The target is a GFA family protein from Pseudoroseicyclus tamaricis.

Target sequence: MGEAPALEGRCICGGAGWWLAERPQDATTCNCTFCRRFGVMMAYAEDGPGGTITGETRLYLWGPRAIALHLCPTCGSYLGWTEVARGGPRRFAANLRLALDPDSVADIPVQPFEGLVSFEDLPKRGQCLADLWA

Starting minibinder sequence: SRALRRIRKAAEEISEYQELYFAIEDILREEGLEELKKILYALMMLPHNGASNVEETLEKKIKNLSEEDQEIVRVAYRILKRSYYAQ

A model of the two together, with the target as the first chain:
Amino acid sequence: MGEAPALEGRCICGGAGWWLAERPQDATTCNCTFCRRFGVMMAYAEDGPGGTITGETRLYLWGPRAIALHLCPTCGSYLGWTEVARGGPRRFAANLRLALDPDSVADIPVQPFEGLVSFEDLPKRGQCLADLWA
Amino acid sequence: SRALRRIRKAAEEISEYQELYFAIEDILREEGLEELKKILYALMMLPHNGASNVEETLEKKIKNLSEEDQEIVRVAYRILKRSYYAQ
Repeated sequence: MGEAPALEGRCICGGAGWWLAERPQDATTCNCTFCRRFGVMMAYAEDGPGGTITGETRLYLWGPRAIALHLCPTCGSYLGWTEVARGGPRRFAANLRLALDPDSVADIPVQPFEGLVSFEDLPKRGQCLADLWA
Repeated sequence: SRALRRIRKAAEEISEYQELYFAIEDILREEGLEELKKILYALMMLPHNGASNVEETLEKKIKNLSEEDQEIVRVAYRILKRSYYAQ
């Protein structure tokens, strides 16, 4: 990558972050007990080519221990998650709430996800991220 | 079926939950059963997400699959649930 990333994020204290090679077309929100507490707005990419989580983070294994949640050990910000390394391509997820410039992501469409019962995408409702900040 | 035999054998040989989960995912992928793999992932995520009735969701997700595929998901789920609570 010889160009600057399309988006960057940083935790409150600055010790951890993420970058994305391409601007996401939508951001996932989710009603599961973790996601509700953190108010997640997740963008997905292939870990490595599409971006990654940077800096020192504390890992918390989730689900069948197939993904690791990344929390800043200093300020507690939730950076996103990475798939546990198993060889081959892996996904990661960036929490767009941490974008360096919130206005740069404000108009990204919301993709709601039902993560507590059905584990399925819900229909989009025409909202963008800014609609959910206030 | 071949997938089911491989899954049962993996359960006999692997006692560690995360290792067993990955082995079963690999079996499903290798047997060309990607849809079943996705269903199983969802079912194993749901308890951690806070779901209270994963078995009801299981039955809804598999109802339109063949009987063979339904059995594969049910057996894999049961094996993994047992492994998880044994730790």

All structures and binding effects described here are predicted by computation rather than measured in the laboratory.

## Step 1

With Y21L, F22L, D26K and K61G in the starting binder, predicted affinity decreases sharply. The variant has no reliable docked structure, so only the old contacts can guide an explanation. Binder Tyr21 lies against target Pro64, binder Phe22 covers target Ala66, Val84 and Arg86, and binder Lys61 bonds to target Ser118 and Glu120. D26K also puts a positive charge where an aspartate pairs with target Arg86. The starting design remains the template, the best design so far.

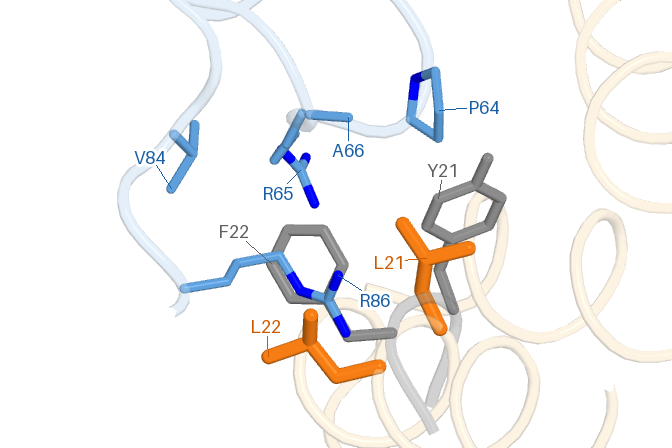
F22L and Y21L overlaid on the earlier pose near target Pro64, Ala66, Val84 and Arg86, with old side chains gray, new ones orange and target residues blue. Dashes in these pictures mark polar contacts in a single prediction; the text follows the consensus of the predictions, so the two can differ.

## Step 2

Predicted affinity decreases with Y21L and E25M, both in helix 2. Leucine lacks the flat ring that rests on target Pro64, and neutral methionine cannot replace the glutamate's salt bridge to target Arg86. Either loss could matter, but the variant's placement is too uncertain to tell. Neither substitution is kept.

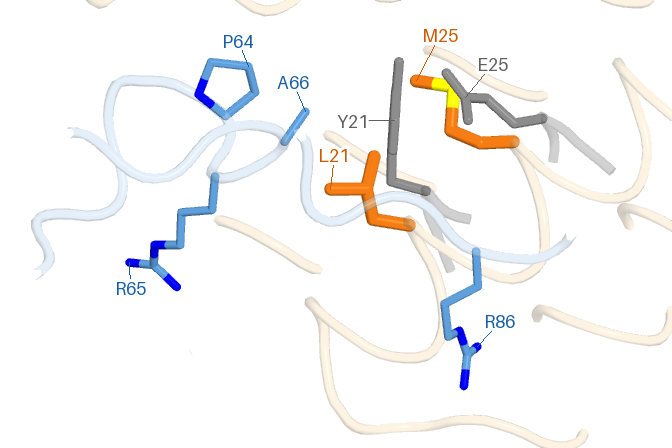
Y21L and E25M beside target Pro64, Arg65, Ala66 and Arg86.

## Step 3

Y21F, M44A, L46A and A51S bring a large decrease in predicted affinity, and the template stands. No dependable complex emerges. In the template's helix 3, Met44 touches target Pro64 and Leu46 nestles against target Leu116, Val117 and Phe119, so alanines probably leave these surfaces poorly covered. The other substitutions remove the hydroxyl of binder Tyr21 and add one to loop residue Ala51, which only grazes target Leu116.

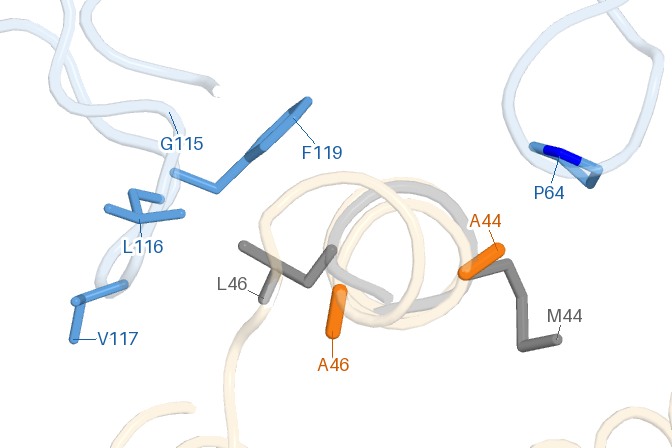
L46A and M44A superimposed on the earlier pose, with target Pro64, Leu116, Val117 and Phe119.

## Step 4

Combining Y17V, F22Q, A42R and L46F decreases predicted affinity steeply. The binding arrangement is unresolved. Binder Ala42 and Leu46 both meet target Phe119, where a long charged arginine or a rigid phenyl ring may fit badly. Binder Tyr17, next to target Pro64, and Phe22, over target Ala66 and Val84, lose their rings as well. The set is discarded.

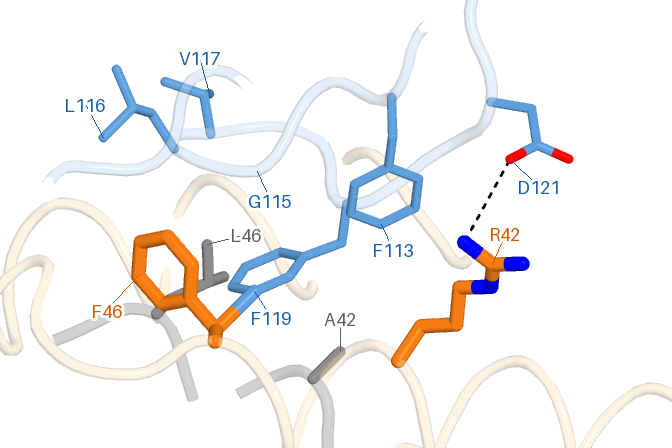
L46F and A42R near target Leu116, Val117 and Phe119.

## Step 5

For F22Q with M45R, the decrease in predicted affinity is large, and the pair is dropped. Binder Met45 contacts both target Pro64 and Phe119, linking two hydrophobic patches, while binder Phe22 covers the patch at target Val84. Burying polar or charged groups without partners is costly, a plausible reason why the variant finds no convincing position on the target.

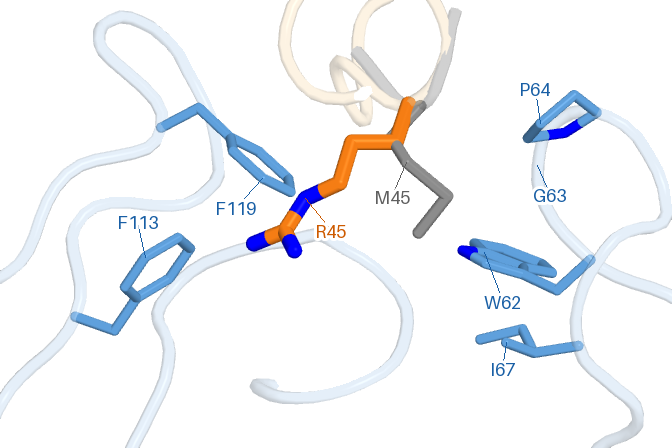
M45R placed on the earlier pose among target Trp62, Pro64, Ile67 and Phe119.

## Step 6

Predicted affinity decreases when A42M is paired with M45Q. Both positions face target Phe119 from helix 3. Methionine may crowd the space that alanine occupies, and glutamine, though similar in length to Met45, brings a polar amide to a nonpolar contact. Without a trustworthy docked model, these remain inferences. The template is unchanged.

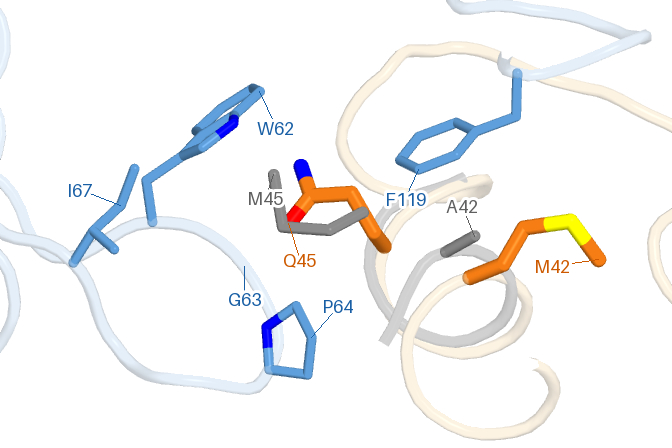
M45Q and A42M with target Trp62, Pro64, Ile67 and Phe119.

## Step 7

With Y17D, H48A, L58M and Q70R, predicted affinity increases. In helix 2, Asp17 trades the tyrosine's contact with target Pro64 for a salt bridge to target Arg65. In helix 3, Ala48 still touches target Trp62 but gives up the histidine's packing and hydrogen bond with target Gly63. Binder Tyr84 now rests on target Pro64 and hydrogen-bonds to its backbone, while binder Met58 and Arg70 have no lasting contact with the target.

The new charge pair is an appealing explanation, but no substitution is isolated. All four enter the template.

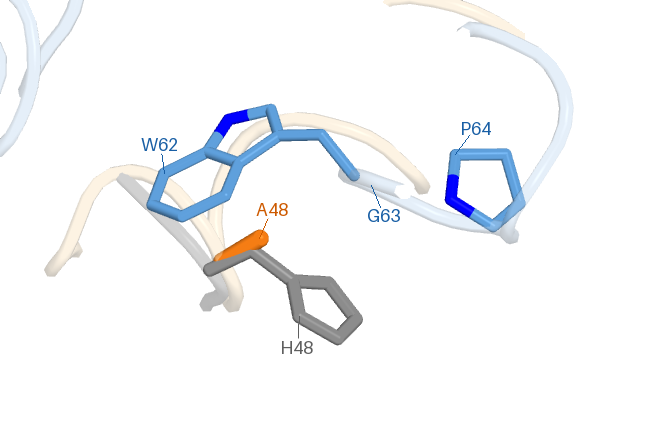
H48A next to target Trp62, Gly63 and Pro64.

## Step 8

K38S and R78E leave predicted affinity essentially unchanged. These binder positions, in helices 3 and 5, have no persistent contact with the target before or after, which fits the neutral result despite the shift in charge. The step 7 template is retained.

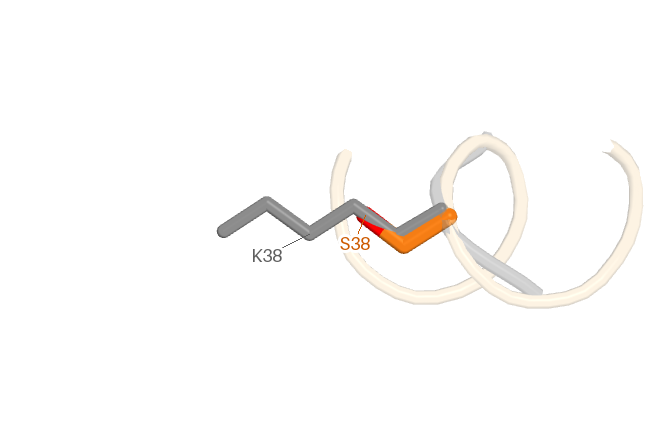
K38S, with no target residue near enough to appear.

## Step 9

Predicted affinity decreases greatly with A42P, L46M, T57K and Y85F, and none is adopted. The modelled complex is unreliable. Proline may distort helix 3 where binder Ala42 meets target Phe119, and methionine reshapes the neighboring Leu46 contact. T57K removes the threonine that hydrogen-bonds to the backbone of target Val117. Binder Tyr85 has no regular target partner to lose.

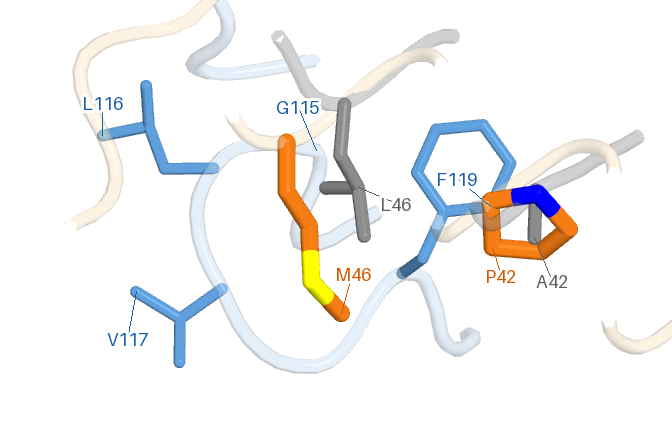
L46M and A42P beside target Leu116, Val117 and Phe119.

## Step 10

The set F22I, E25L, A48M and Y84F produces a large decrease in predicted affinity. Binder Ile22 only brushes target Arg86, losing the ring's coverage of target Ala66 and Val84. Binder Leu25 cannot form a salt bridge to Arg86, and the one from binder Asp26 also disappears. Binder Phe84 stays on target Pro64 without the hydrogen bond, and binder Met45 loses touch with that proline.

Binder Met48 reaches target Tyr60, Trp62 and Gly63, but this wider contact apparently cannot offset the losses. The template stays.

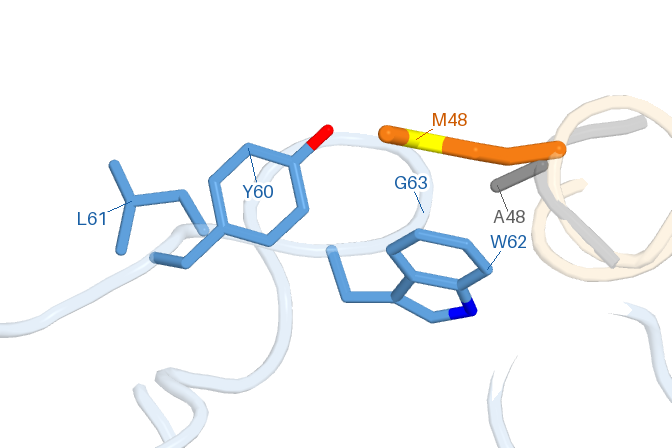
A48M against target Tyr60, Leu61, Trp62 and Gly63.

## Step 11

F22I, Y41W, M44Y and L46F together decrease predicted affinity substantially, so they are set aside. Three larger aromatic side chains enter helix 3, where the originals already fit against target Pro64 and the stretch from Leu116 to Phe119. Crowding is plausible, as is the loss of binder Phe22's ring, but the variant docks too uncertainly to separate them.

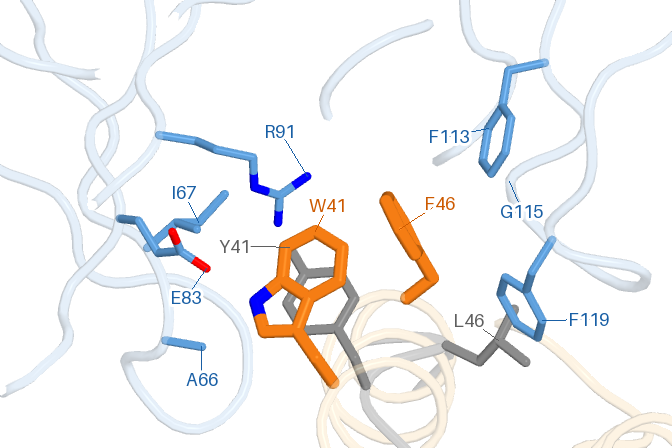
L46F and Y41W with target Ala66, Ile67, Phe113 and Phe119.

## Step 12

Predicted affinity increases with K38S and P47L. Neither helix 3 position holds a contact with the target, before or after, but the interface adjusts around them. Binder Tyr41 gains target Pro64, binder Ala48 leaves target Trp62, and binder Asn49 now bonds to the backbone of target Thr33 through its side chain instead of using its own backbone to hold that residue. Binder Arg29 comes near the like-charged target Arg86.

The contacts do not clearly explain the gain. Leucine can supply the helical hydrogen bond that proline lacks, so P47L may improve the shape of helix 3. The neutral result for K38S alongside R78E is consistent with this, though P47L is never tested alone. Both substitutions join the template.

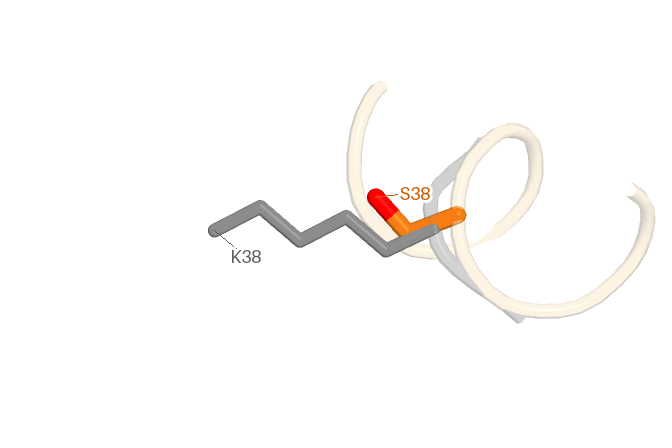
K38S, shown without target residues because none lies close by.

## Step 13

With D17Y, K37A, S38K and S52K, predicted affinity decreases markedly. The restored binder Tyr17 returns to target Pro64 and forfeits the salt bridge to target Arg65, and the template's bridge from binder Glu16 to that arginine goes too. The other three positions remain out of steady contact. Together with step 7, this suggests that Arg65 favors an acid at binder position 17. The step 12 template is kept.

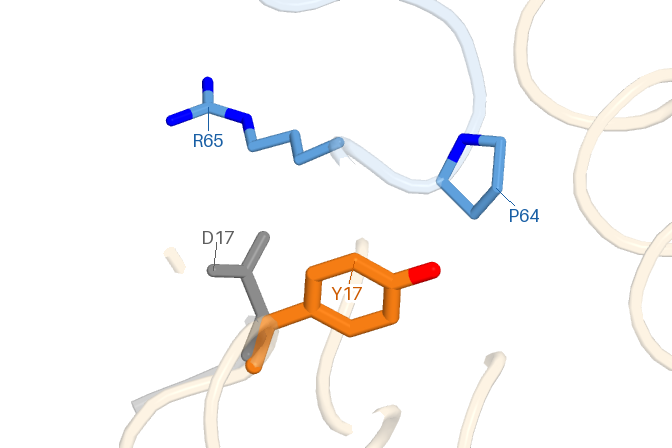
D17Y beside target Pro64 and Arg65.

## Step 14

A large decrease in predicted affinity follows Q18E and Y41H. Binder Glu18 forms a salt bridge with target Arg65 but loses the glutamine's hydrogen bond to its backbone, since a carboxylate cannot donate one. Binder Glu16 lets go of Arg65, so the new acid may simply compete for the same partner. Binder His41 keeps target Phe119 but no longer reaches Pro64. Neither substitution is carried forward.

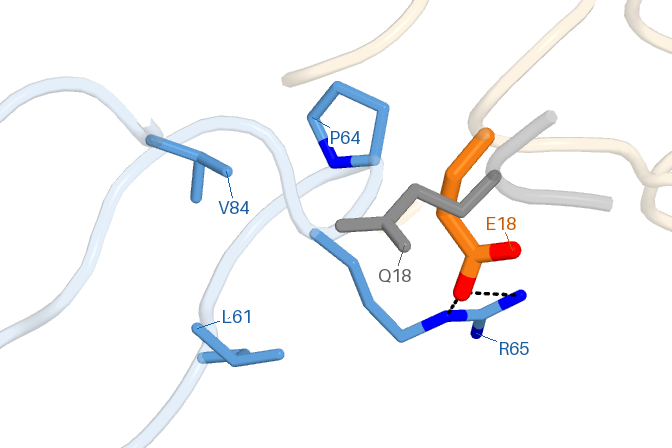
Q18E near target Leu61, Pro64, Arg65 and Val84.

## Step 15

Predicted affinity decreases sharply for D26S, A51Q, T57W and Y84E, leaving the template in place. Binder Gln51 gains packing on target Leu116 and Val117 and a bond to the Leu116 backbone. Binder Trp57 shifts from the threonine's partner, target Val117, to pack against and hydrogen-bond with Ser118.

The losses seem to weigh more. Binder Ser26 has no bridge to target Arg86, binder Asp17 releases target Arg65, and binder Leu46 slips off target Leu116. Binder Tyr84, which by now only skims target Gly63, loses even that as glutamate.

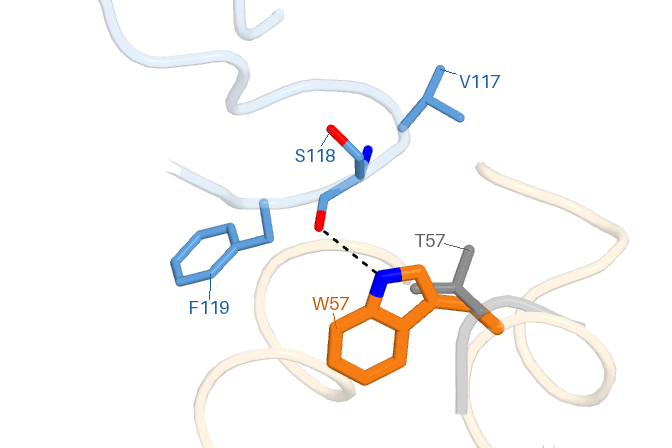
T57W alongside target Val117, Ser118 and Phe119.

## Step 16

D26L with R29E decreases predicted affinity and is not retained. Binder Glu29 removes the like-charge encounter with target Arg86 but forms no stable pair with it, while binder Leu26 gives up an existing salt bridge. The acid's exact position on helix 2 therefore seems to matter. Binder Tyr84 regains target Pro64 as binder Tyr41 loses it.

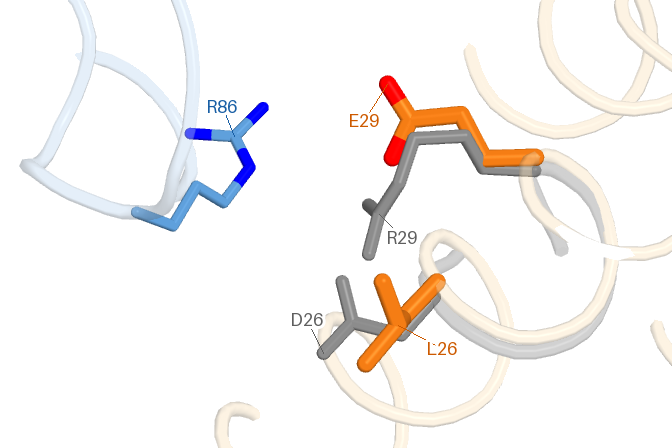
D26L and R29E with target Arg86.

## Step 17

With R29W and L46M, predicted affinity decreases. Binder Trp29 ends the close approach of positive charges at target Arg86 without making a contact of its own. Binder Met46 holds target Val117 and Phe119 but misses Leu116, suggesting that branched leucine fills this site better. The template is unchanged.

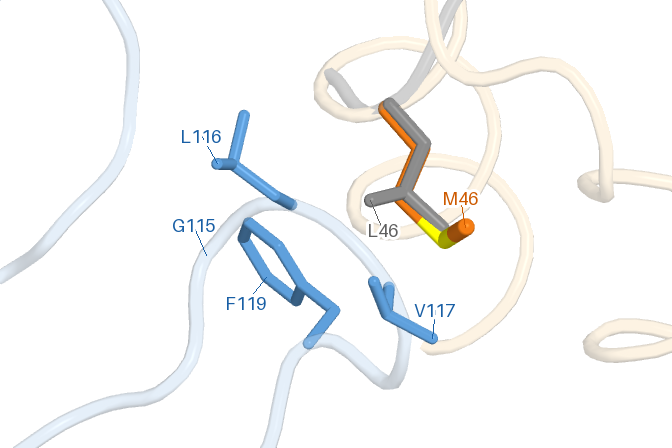
L46M among target Gly115, Leu116, Val117 and Phe119.

## The resulting design

The best design overall is the step 12 template, carrying Y17D, K38S, P47L, H48A, L58M and Q70R. Its predicted affinity is far above that of the start, and its interface is modelled with confidence.

Final sequence: SRALRRIRKAAEEISEDQELYFAIEDILREEGLEELKSILYALMMLLANGASNVEETMEKKIKNLSEEDREIVRVAYRILKRSYYAQ

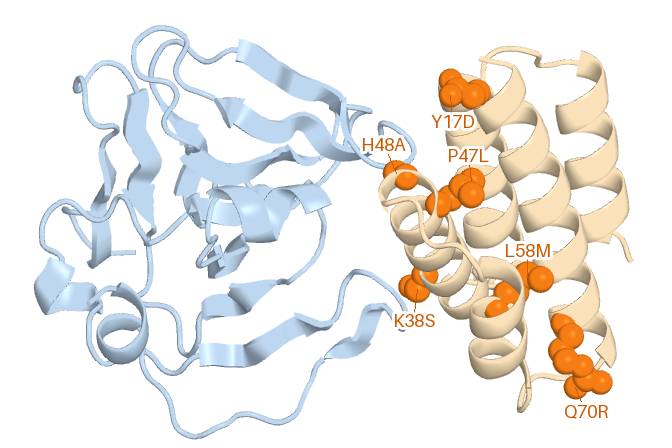
The whole final complex, with the target pale blue, the binder pale orange and side chains that differ from the start as orange spheres.

## What this target wants

Because every step combines substitutions, these preferences are inferred from patterns. The predictions favor well-placed acids facing two target arginines: binder Glu16 and Asp17 for Arg65, and binder Glu25 and Asp26 for Arg86. Between them, they favor a hydrogen-bond donor at binder Gln18, and aromatic rings at binder Tyr21 and Phe22 to cover target Pro64, Ala66 and Val84.

On helix 3, the predictions favor a closely fitted hydrophobic face. Binder Tyr41, Met44 and Met45 cover target Pro64, while Tyr41, the small Ala42, Met45 and Leu46 surround target Phe119, with Leu46 extending to Leu116 and Val117. The preferred design also has a small residue at binder position 48 and leucine in place of proline at 47. Polar binder residues Asn49, Thr57 and Lys61 secure the edges through the target backbone at Thr33 and from Val117 to Phe119.

The predictions disfavor removing the acids that pair with the arginines, replacing Phe22 or Leu46, and adding charge, polarity or bulk to the hydrophobic face. Extra contacts at the margins do not raise predicted affinity in the variants that also give up these central ones.